# Substitutions in a nanobody against an alphaproteobacterial response regulatory domain

The target was a response regulatory domain-containing protein from Alphaproteobacteria, possibly just one domain of it.

Target sequence: MESIDLAQRRILVVEDEPLLAFDIIEQIEAHNGVALGPVTTLEAGLKALSEMHPDAAIINIHLGPKLVYELADRLLDQEVPFIFASSELRQDIPDRYNSVPLHAKPIDMVKAAAGLMKHGAAQAGE

Starting nanobody (VHH): QVQLQESGGGLVQAGGSLRLSCAASGNISSNTIMGWYRQAPGKEREFVAAIRGEDRTRYADSVKGRFTISRDNAKNTVYLQMNSLKPEDTAVYYCASGLGRYWGQGTQVTVSS

Structure prediction before any mutation:
């Protein structure tokens, strides 16, 4: 059995679709992680980052009328590992995020875990 | 491809109970998430409840304690038991699967005061 262990890492979930958020949270908890959120807006995500001190994040790119990129920039600056969970094409994502893993939804936590464990995804890809 | 068919809607007095069914056809894994949404006239569709497997559930705050989602994987059917119904529960109830890709046609629930 493929076995990953999120080791109680506190993982912020930024996703505005309820069934998708539920799926992500269930997978985090099934692999021994701690889900924070879900939060559904850019503003709530920024607040959660500053107040909850997550170990990692899974973030959707589109959050209603806004894009997640202000939050993604803060995650890079704070060296919090994160992945995108999105239907976007890599070519449509700004180049500064080239080292950030992009996962199509639905997320497969076994495949995604490596990106949540890496320190400072931007440091690796610059 | 998955097809979803809701049934069990109807007219019920406030305080009453109703059980909705969602029969799924096609190849659905027992570990998929299935859920219920509802839409009242002139309002946006809203989340009601979701289930993964047979026992992992999530509810909208407005229905917690009154509604119970359950699943019979042998029959590929998800249920929504609705107790203590209120007029504001009046809506078309939709079953959803595939993380929002597949939707049923809906079943009308009307709660009279």
């Amino acid at each position: 059995m493929e076995s990953i262990d999120l080791a109680q890492r506190r993982i912020l979930v930024v996703e505005d679709e309820p069934l998708l958020a539920f799926d992500i949270i269930e997978q985090i908890e099934a692999h021994n992680g701690v889900a924070l959120g879900p939060v559904t807006t850019l503003e709530a995500g920024l607040k959660a980052l500053s107040e909850m001190h997550p170990d990692a994040a899974i973030i959707n790119i589109h959050l209603g009328p806004k894009l997640v990129y202000e939050l993604a920039d803060r995650l890079l600056d704070q060296e919090v590992p994160f992945i995108f969970a999105s239907s976007e094409l890599r070519q449509d994502i700004p180049d500064r995020y080239n080292s950030v893993p992009l996962h199509a939804k639905p997320i497969d936590m076994v495949k995604a875990a490596a990106g949540l464990m890496k320190h400072g995804a931007a440091q690796a890809g610059e | 491809q998955v097809q979803l068919q809701e049934s069990g809607g109807g007219l019920v007095q406030a305080g009453g109970s109703l059980r909705l069914s969602c029969a799924a056809s096609g190849n659905i894994s027992s570990n998929t998430i299935m859920g219920w949404y509802r839409q009242a006239p002139g309002k946006e569709r809203e989340f009601v409840a979701a289930i993964r497997g047979e026992d992992r559930t999530r509810y909208a705050d407005s229905v917690k304690g009154r509604f119970t989602i359950s699943r019979d994987n042998a029959k590929n059917t998800v249920y929504l038991q609705m107790n203590s119904l209120k007029p504001e529960d009046t809506a078309v109830y939709y079953c959803a699967s595939g993380l929002g890709r597949y939707w049923g046609q809906g079943t009308q629930v009307t709660v009279s005061s």

The site consisted of the target's helical residues P18, L19, L20, F22, D23, E26 and Q27, plus E17 and P106 in loops. It offered a hydrophobic patch bordered by acidic side chains. At the start, the nanobody met it with all three CDR loops and with framework residues Y37, which hydrogen-bonded to target E17, and F47, which rested on target P18.

Every structure and effect below came from a prediction model's view of the interface, not from measurement. Numbering is sequential along each chain, not an antibody scheme. All substitutions were in the binder, each step being compared with the best design so far, the working design.

## 1. I33T

I33, in CDR1, lay against the target's F22 and D23. After I33T, the binder was predicted to bind tighter, and this became the working design.

T33 kept those contacts, reached target L19 and hydrogen-bonded to D23, while binder R52 gained contact with Q27. Threonine is branched like isoleucine but carries a hydroxyl, which probably suited a spot where hydrophobic surface meets a carboxylate.

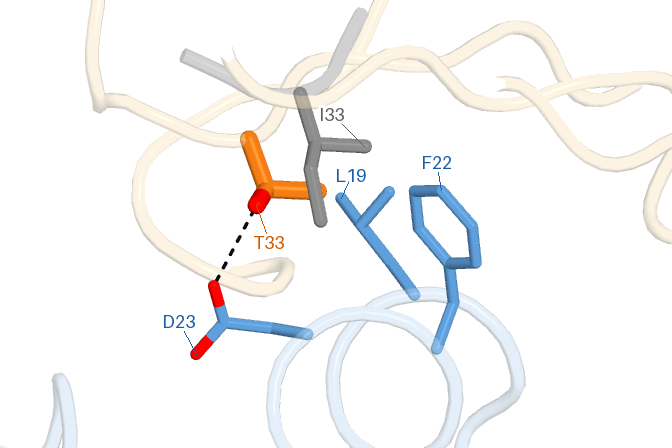
I33T beside target L19, F22 and D23, with the old side chain gray, the new one orange and target residues blue. Only one of the repeated predictions is pictured each time, with dashes for its possible hydrogen bonds; the description keeps to bonds found in a majority of the models.

## 2. R56K

R56, in CDR2, leaned on target E26 and formed a salt bridge with it. Predicted binding after R56K was about the same, and the working design kept arginine.

K56 only grazed F22 and E26, and the salt bridge was gone. That particular ion pair apparently contributed little, as is common where water competes for charged groups.

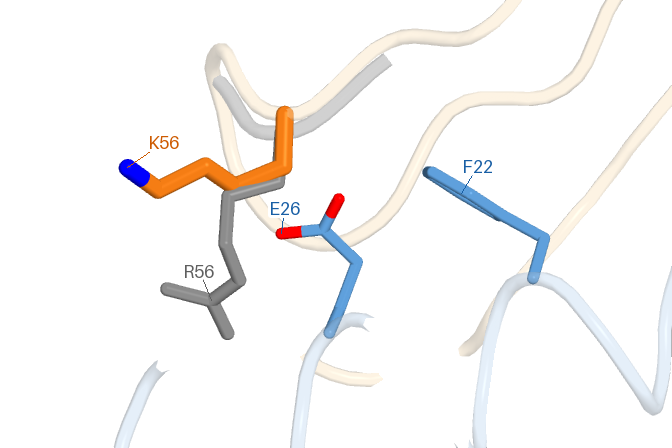
R56K with target F22 and E26.

## 3. M34Q, G35R and R56E

M34 and G35, in CDR1, had only marginal contact with target L19, while R56 paired with E26. Swapped into the working design, the three substitutions severely impaired predicted binding and were dropped.

The model could not place this variant reliably. E56 might have repelled E26, R35 might have crowded L19, and Q34 might have disturbed a position that usually faces the nanobody's core. This step could not separate those possibilities.

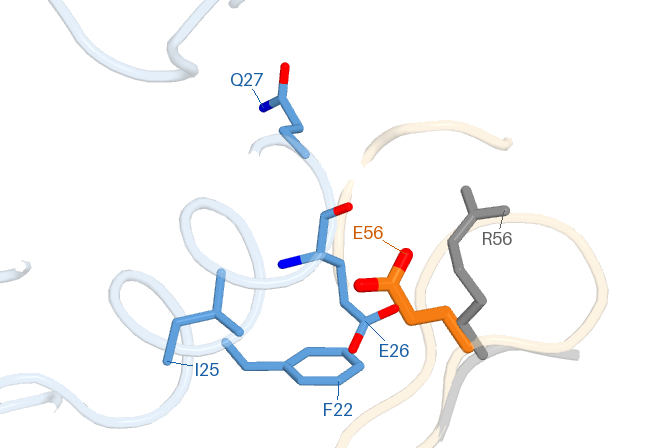
R56E laid onto the earlier design's pose, with target F22, I25, E26 and Q27.

## 4. R52L

R52, in CDR2, contacted target F22, D23 and Q27 and made a salt bridge with D23. After R52L, the binder was predicted to bind more loosely, so arginine stayed.

L52 touched only F22. Binder T33 also lost its contacts with F22 and D23, including the hydrogen bond, although F47 picked up F22. Arginine's charge and reach seemed to hold D23 in an arrangement that also served T33, which a short hydrocarbon could not do.

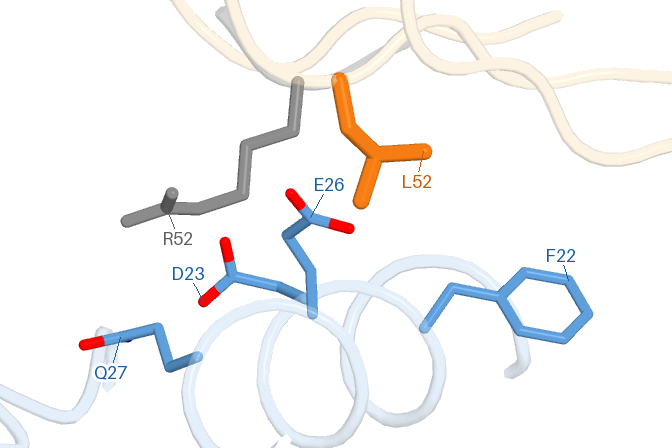
R52L with target F22, D23, E26 and Q27.

## 5. G35L

G35 sat just within reach of target L19. Computed binding after G35L was far weaker, and the substitution was discarded.

No dependable complex emerged. Leucine beside leucine sounds attractive, but glycine's lack of a side chain may have been what left room for the target's L19.

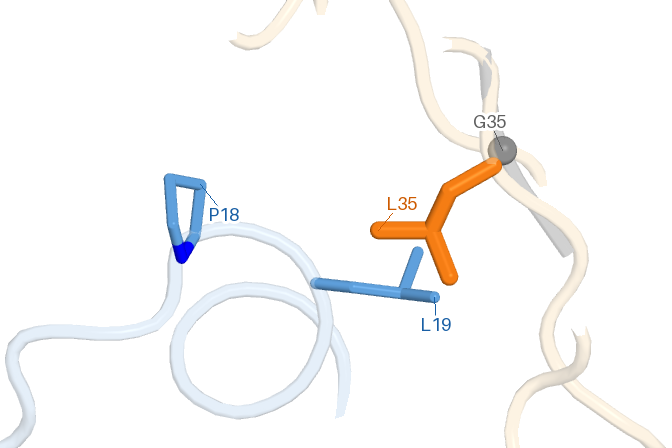
G35L laid onto the earlier design's pose, with target P18 and L19.

## 6. R56K, L99F and G100L

R56 was paired with target E26. In CDR3, L99 lay against target L20, D23, K105 and P106, while G100 merely brushed L19. Together these substitutions boosted predicted binding, and all three entered the working design.

K56 touched E26 without a salt bridge, and F99 kept L20, K105 and P106 but not D23. L100 now reached E17, L19 and L20, and binder F47 gained L19. Extra coverage of the target's leucines was a plausible explanation, though this step alone could not credit any one substitution.

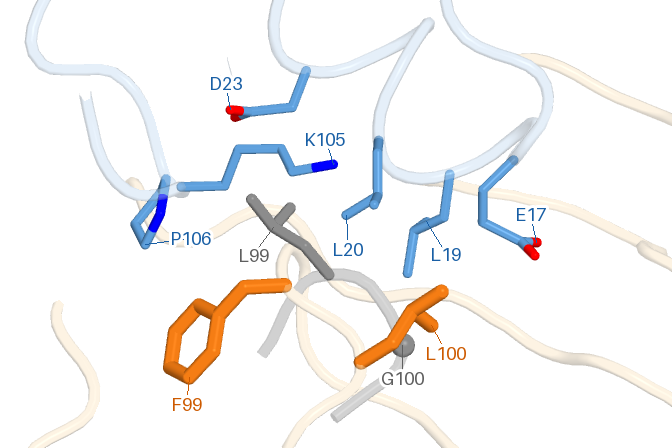
L99F and G100L with target E17, L19, L20, D23, K105 and P106.

## 7. T33V, F99L and L100G

T33 touched target L19, F22 and D23 and hydrogen-bonded to D23. F99 covered L20, K105 and P106, and L100 covered E17, L19 and L20. After these substitutions, the binder was expected to bind more loosely, and none was kept.

V33 had the same neighbors but no hydrogen bond, L99 contacted L20, D23 and P106, and G100 hardly reached L19. Elsewhere, binder Y37 lost its packing against E17, F47 lost L19 and R52 lost Q27. The missing hydroxyl, the missing side chain at 100, or both could have been responsible.

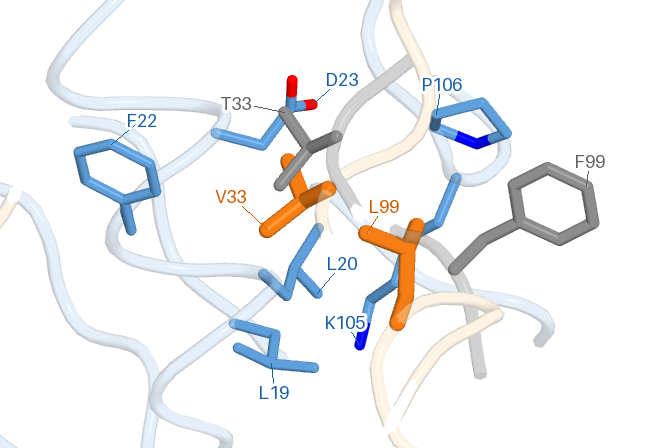
F99L and T33V with target L19, L20, F22, D23, K105 and P106.

## 8. T57M

T57, in CDR2, made only glancing contact with target F22. Modelled binding after T57M was essentially the same, so threonine remained.

M57 was just as peripheral. The longer side chain presumably pointed away from the interface, where its hydrophobicity had nothing to offer.

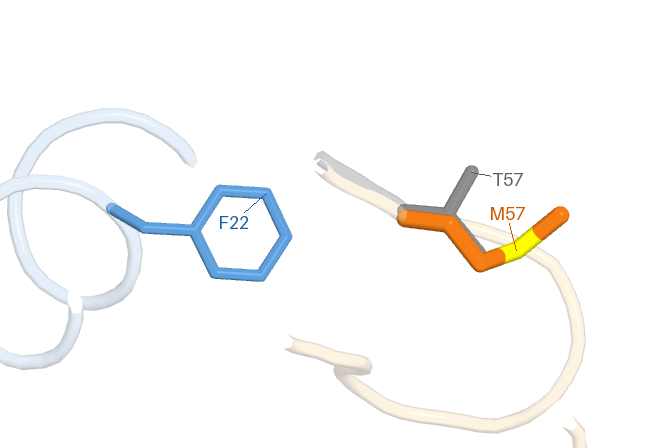
T57M with target F22.

## 9. G35P

G35 still lay at the edge of contact with target L19. Placed in the working design, G35P sharply impaired predicted binding and was rejected.

The model found no convincing arrangement for the pair. Like leucine, proline would occupy space that glycine left open, and its ring could also have distorted the binder's backbone.

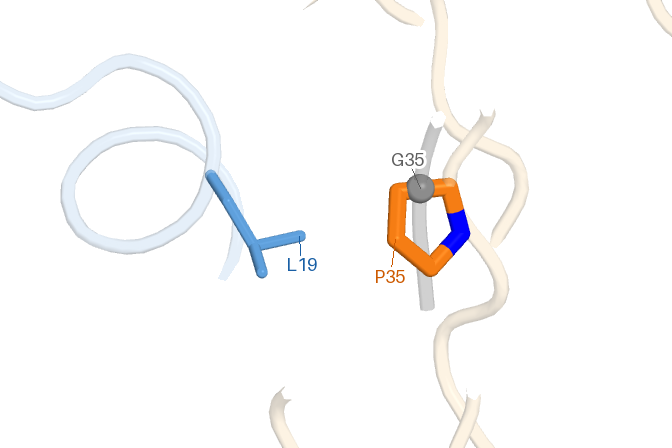
G35P with target L19.

## 10. F99L

F99 rested against target L20, K105 and P106. After F99L alone, the binder was expected to bind about as before, and the working design kept phenylalanine.

L99 made the same contacts and added D23, so an aromatic ring appeared unnecessary. Since R56K had also been neutral alone, G100L became the likeliest source of the gain in step 6. The loss in step 7 likewise pointed toward positions 33 and 100.

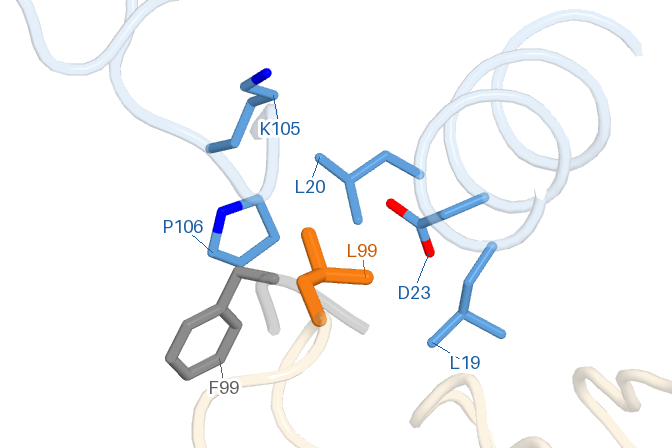
F99L with target L19, L20, D23, K105 and P106.

## 11. G35F

Binder G35 offered target L19 only a faint contact. Predicted binding after G35F was much weaker, and glycine stayed.

The docking was again too uncertain to read contacts from. A rigid aromatic ring probably met the same shortage of space suspected for leucine and proline.

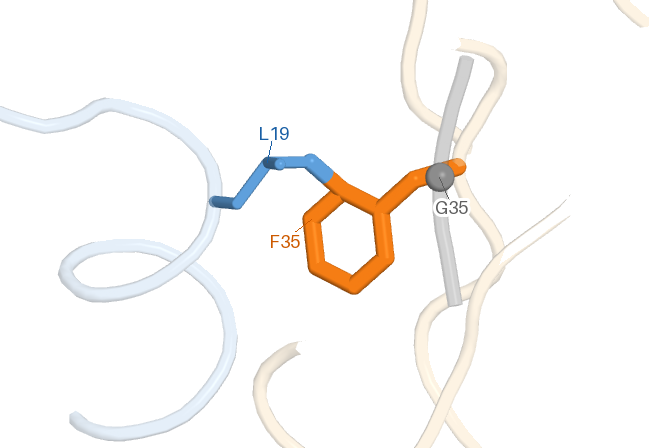
G35F with target L19.

## 12. R58W

R58, in CDR2, lay against target F22. Introducing R58W badly impaired computed binding, so it was not carried forward.

There was no trustworthy complex to explain the loss. Tryptophan can stack with phenylalanine, but it may have been too broad and rigid to replace a flexible arginine, whose positive charge may also have suited this acidic surface.

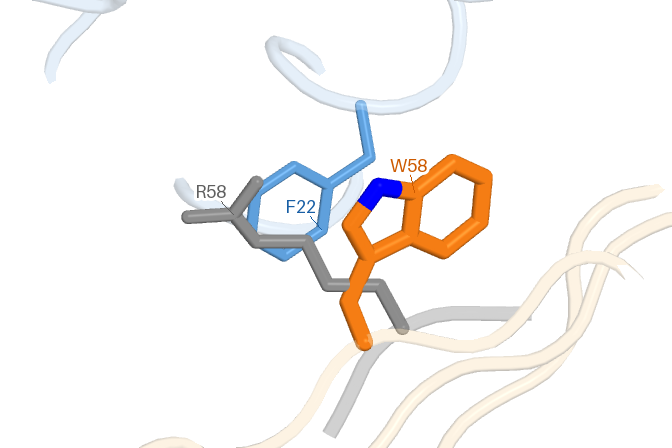
R58W with target F22.

## 13. R52E, A96V and F99W

R52 touched target F22, E26 and Q27 and formed its salt bridge with D23. In CDR3, A96 skimmed L19, and F99 contacted L20, K105 and P106. With all three substitutions, the binder was predicted to bind far more loosely, and the working design stood.

The model did not settle on a binding mode. R52E was a natural suspect, since it put a negative charge near D23 and E26, and R52L had already hurt. Added bulk at 96 or 99 could also have contributed.

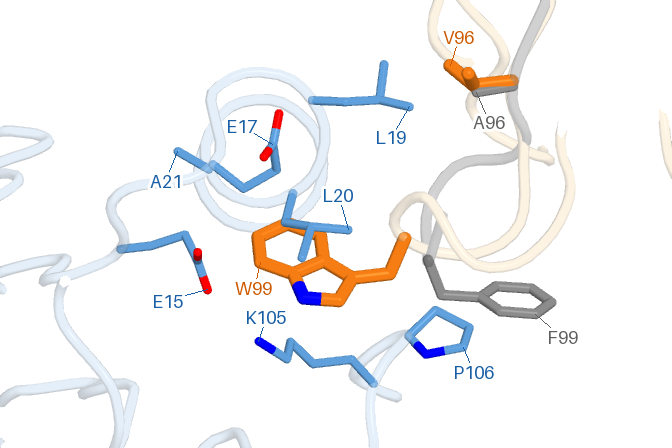
F99W and A96V laid onto the earlier design's pose, with target E15, E17, L19, L20, A21, K105 and P106.

## 14. G98V

G98, in CDR3, had no consistent contact with the target. Predicted binding after G98V was much stronger, and the variant became the working design.

V98 settled against target L20, D23 and P106, while binder F47 and L100 gave up their contacts with L19. Valine probably filled unused space beside L20 and P106, and it may also have stiffened the loop. Unlike G35, this glycine seemed to have room around it.

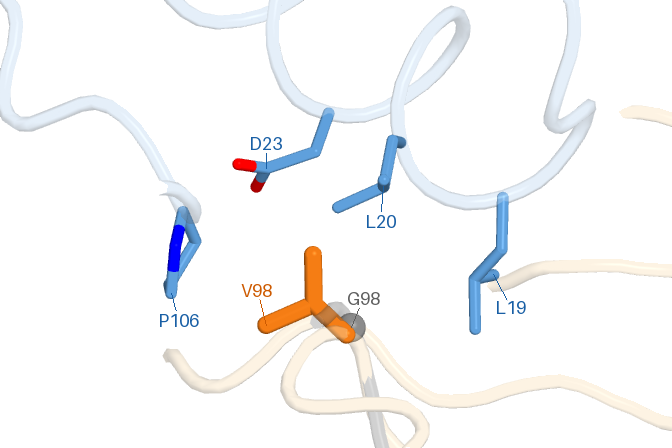
G98V with target L19, L20, D23 and P106.

## 15. T33Y

T33 sat against target L19, F22 and D23, hydrogen-bonded to the last. Swapped into the working design, T33Y greatly impaired predicted binding and was set aside.

Y33 contacted F22 and E26 instead. Binder R52 lost F22, Q27 and its salt bridge with D23. Both R52 and K56 now formed salt bridges with E26, and F47 gained F22, but these did not compensate. Tyrosine's hydroxyl sits on a large ring, which probably displaced the compact arrangement around D23.

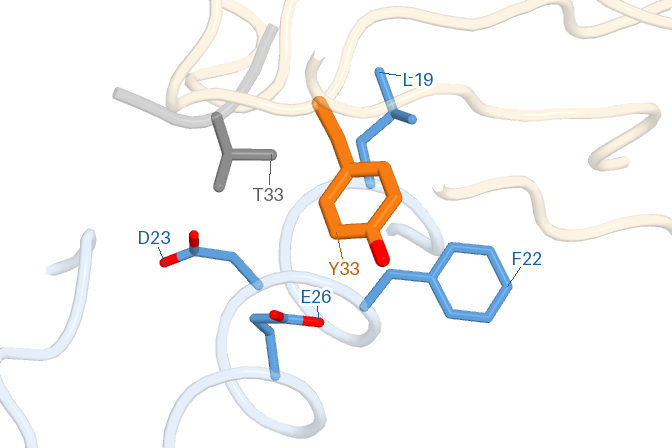
T33Y with target L19, F22, D23 and E26.

## 16. G35R

G35, still only lightly touching target L19, was this time changed to arginine on its own. After G35R, the binder was expected to bind far more loosely, so glycine was retained.

No reliable placement was found. Aliphatic, cyclic, aromatic and charged replacements had now all fared alike, suggesting a limit on space. G35R could therefore have been enough to explain step 3, leaving the effects of M34Q and R56E unknown.

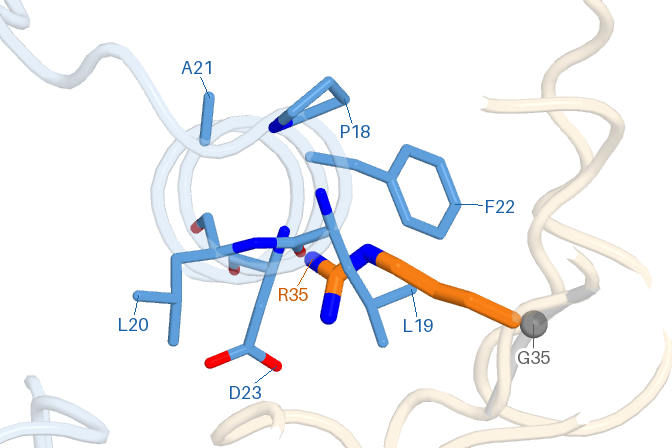
G35R laid onto the earlier design's pose, with target P18, L19, L20, A21, F22 and D23.

## 17. A50K

A50, in CDR2, nestled against target F22. Modelled binding after A50K was far weaker, and alanine stayed.

The model gave no credible complex. A long, charged side chain probably could not fit where a methyl group had met the aromatic ring, despite the acidic residues nearby.

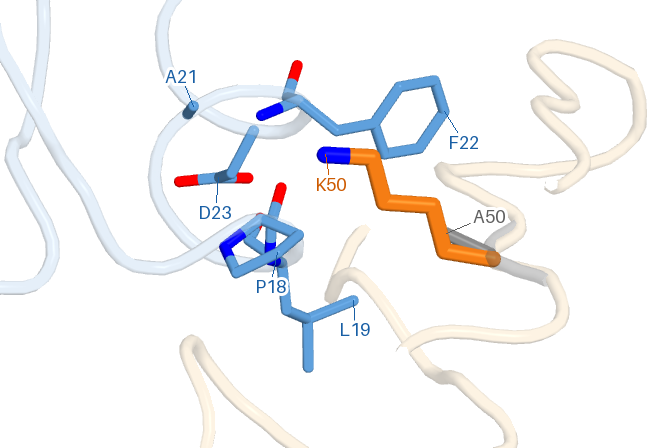
A50K laid onto the earlier design's pose, with target P18, L19, A21, F22 and D23.

## What the target wants from a binder

The best design was the one from step 14, carrying I33T, R56K, G98V, L99F and G100L. Its interface was modelled with confidence, and it was predicted to bind far better than the starting nanobody.

Final sequence: QVQLQESGGGLVQAGGSLRLSCAASGNISSNTTMGWYRQAPGKEREFVAAIRGEDKTRYADSVKGRFTISRDNAKNTVYLQMNSLKPEDTAVYYCASVFLRYWGQGTQVTVSS

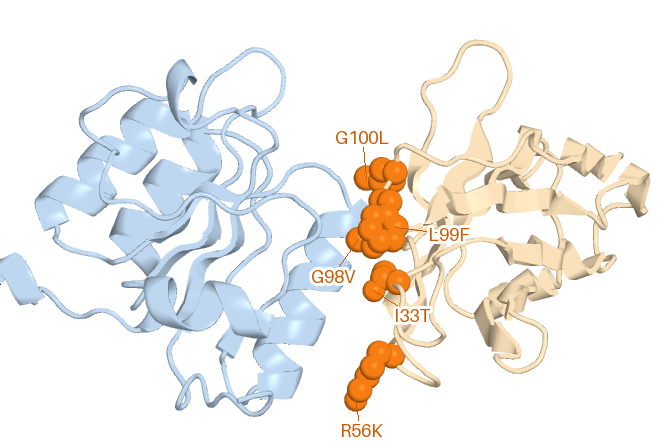
The final complex, with the target pale blue, the binder pale orange and side chains that differ from the start as orange spheres.

The predictions favored hydrophobic CDR3 side chains over the target's L20 and P106. Valine at binder position 98 gave the largest predicted gain, leucine at 100 probably helped, and either leucine or phenylalanine served at 99. At target D23, they favored a small hydrogen-bond donor, T33, alongside a long positive partner, R52.

Target F22 was held by the binder's small A50 and flexible R58, together with T33 and R52. Framework Y37 hydrogen-bonded to target E17 and the backbone of L19, and F47 covered P18, though neither binder residue was varied. The periphery was more forgiving, accepting arginine or lysine at 56 and threonine or methionine at 57.

The predictions argued against replacing G35, putting large rings at 33 or 58, placing lysine at 50, or removing the positive charge at 52. Added bulk paid off where CDR3 appeared to have space to fill, while the region around target L19, F22 and D23 favored keeping its close fit.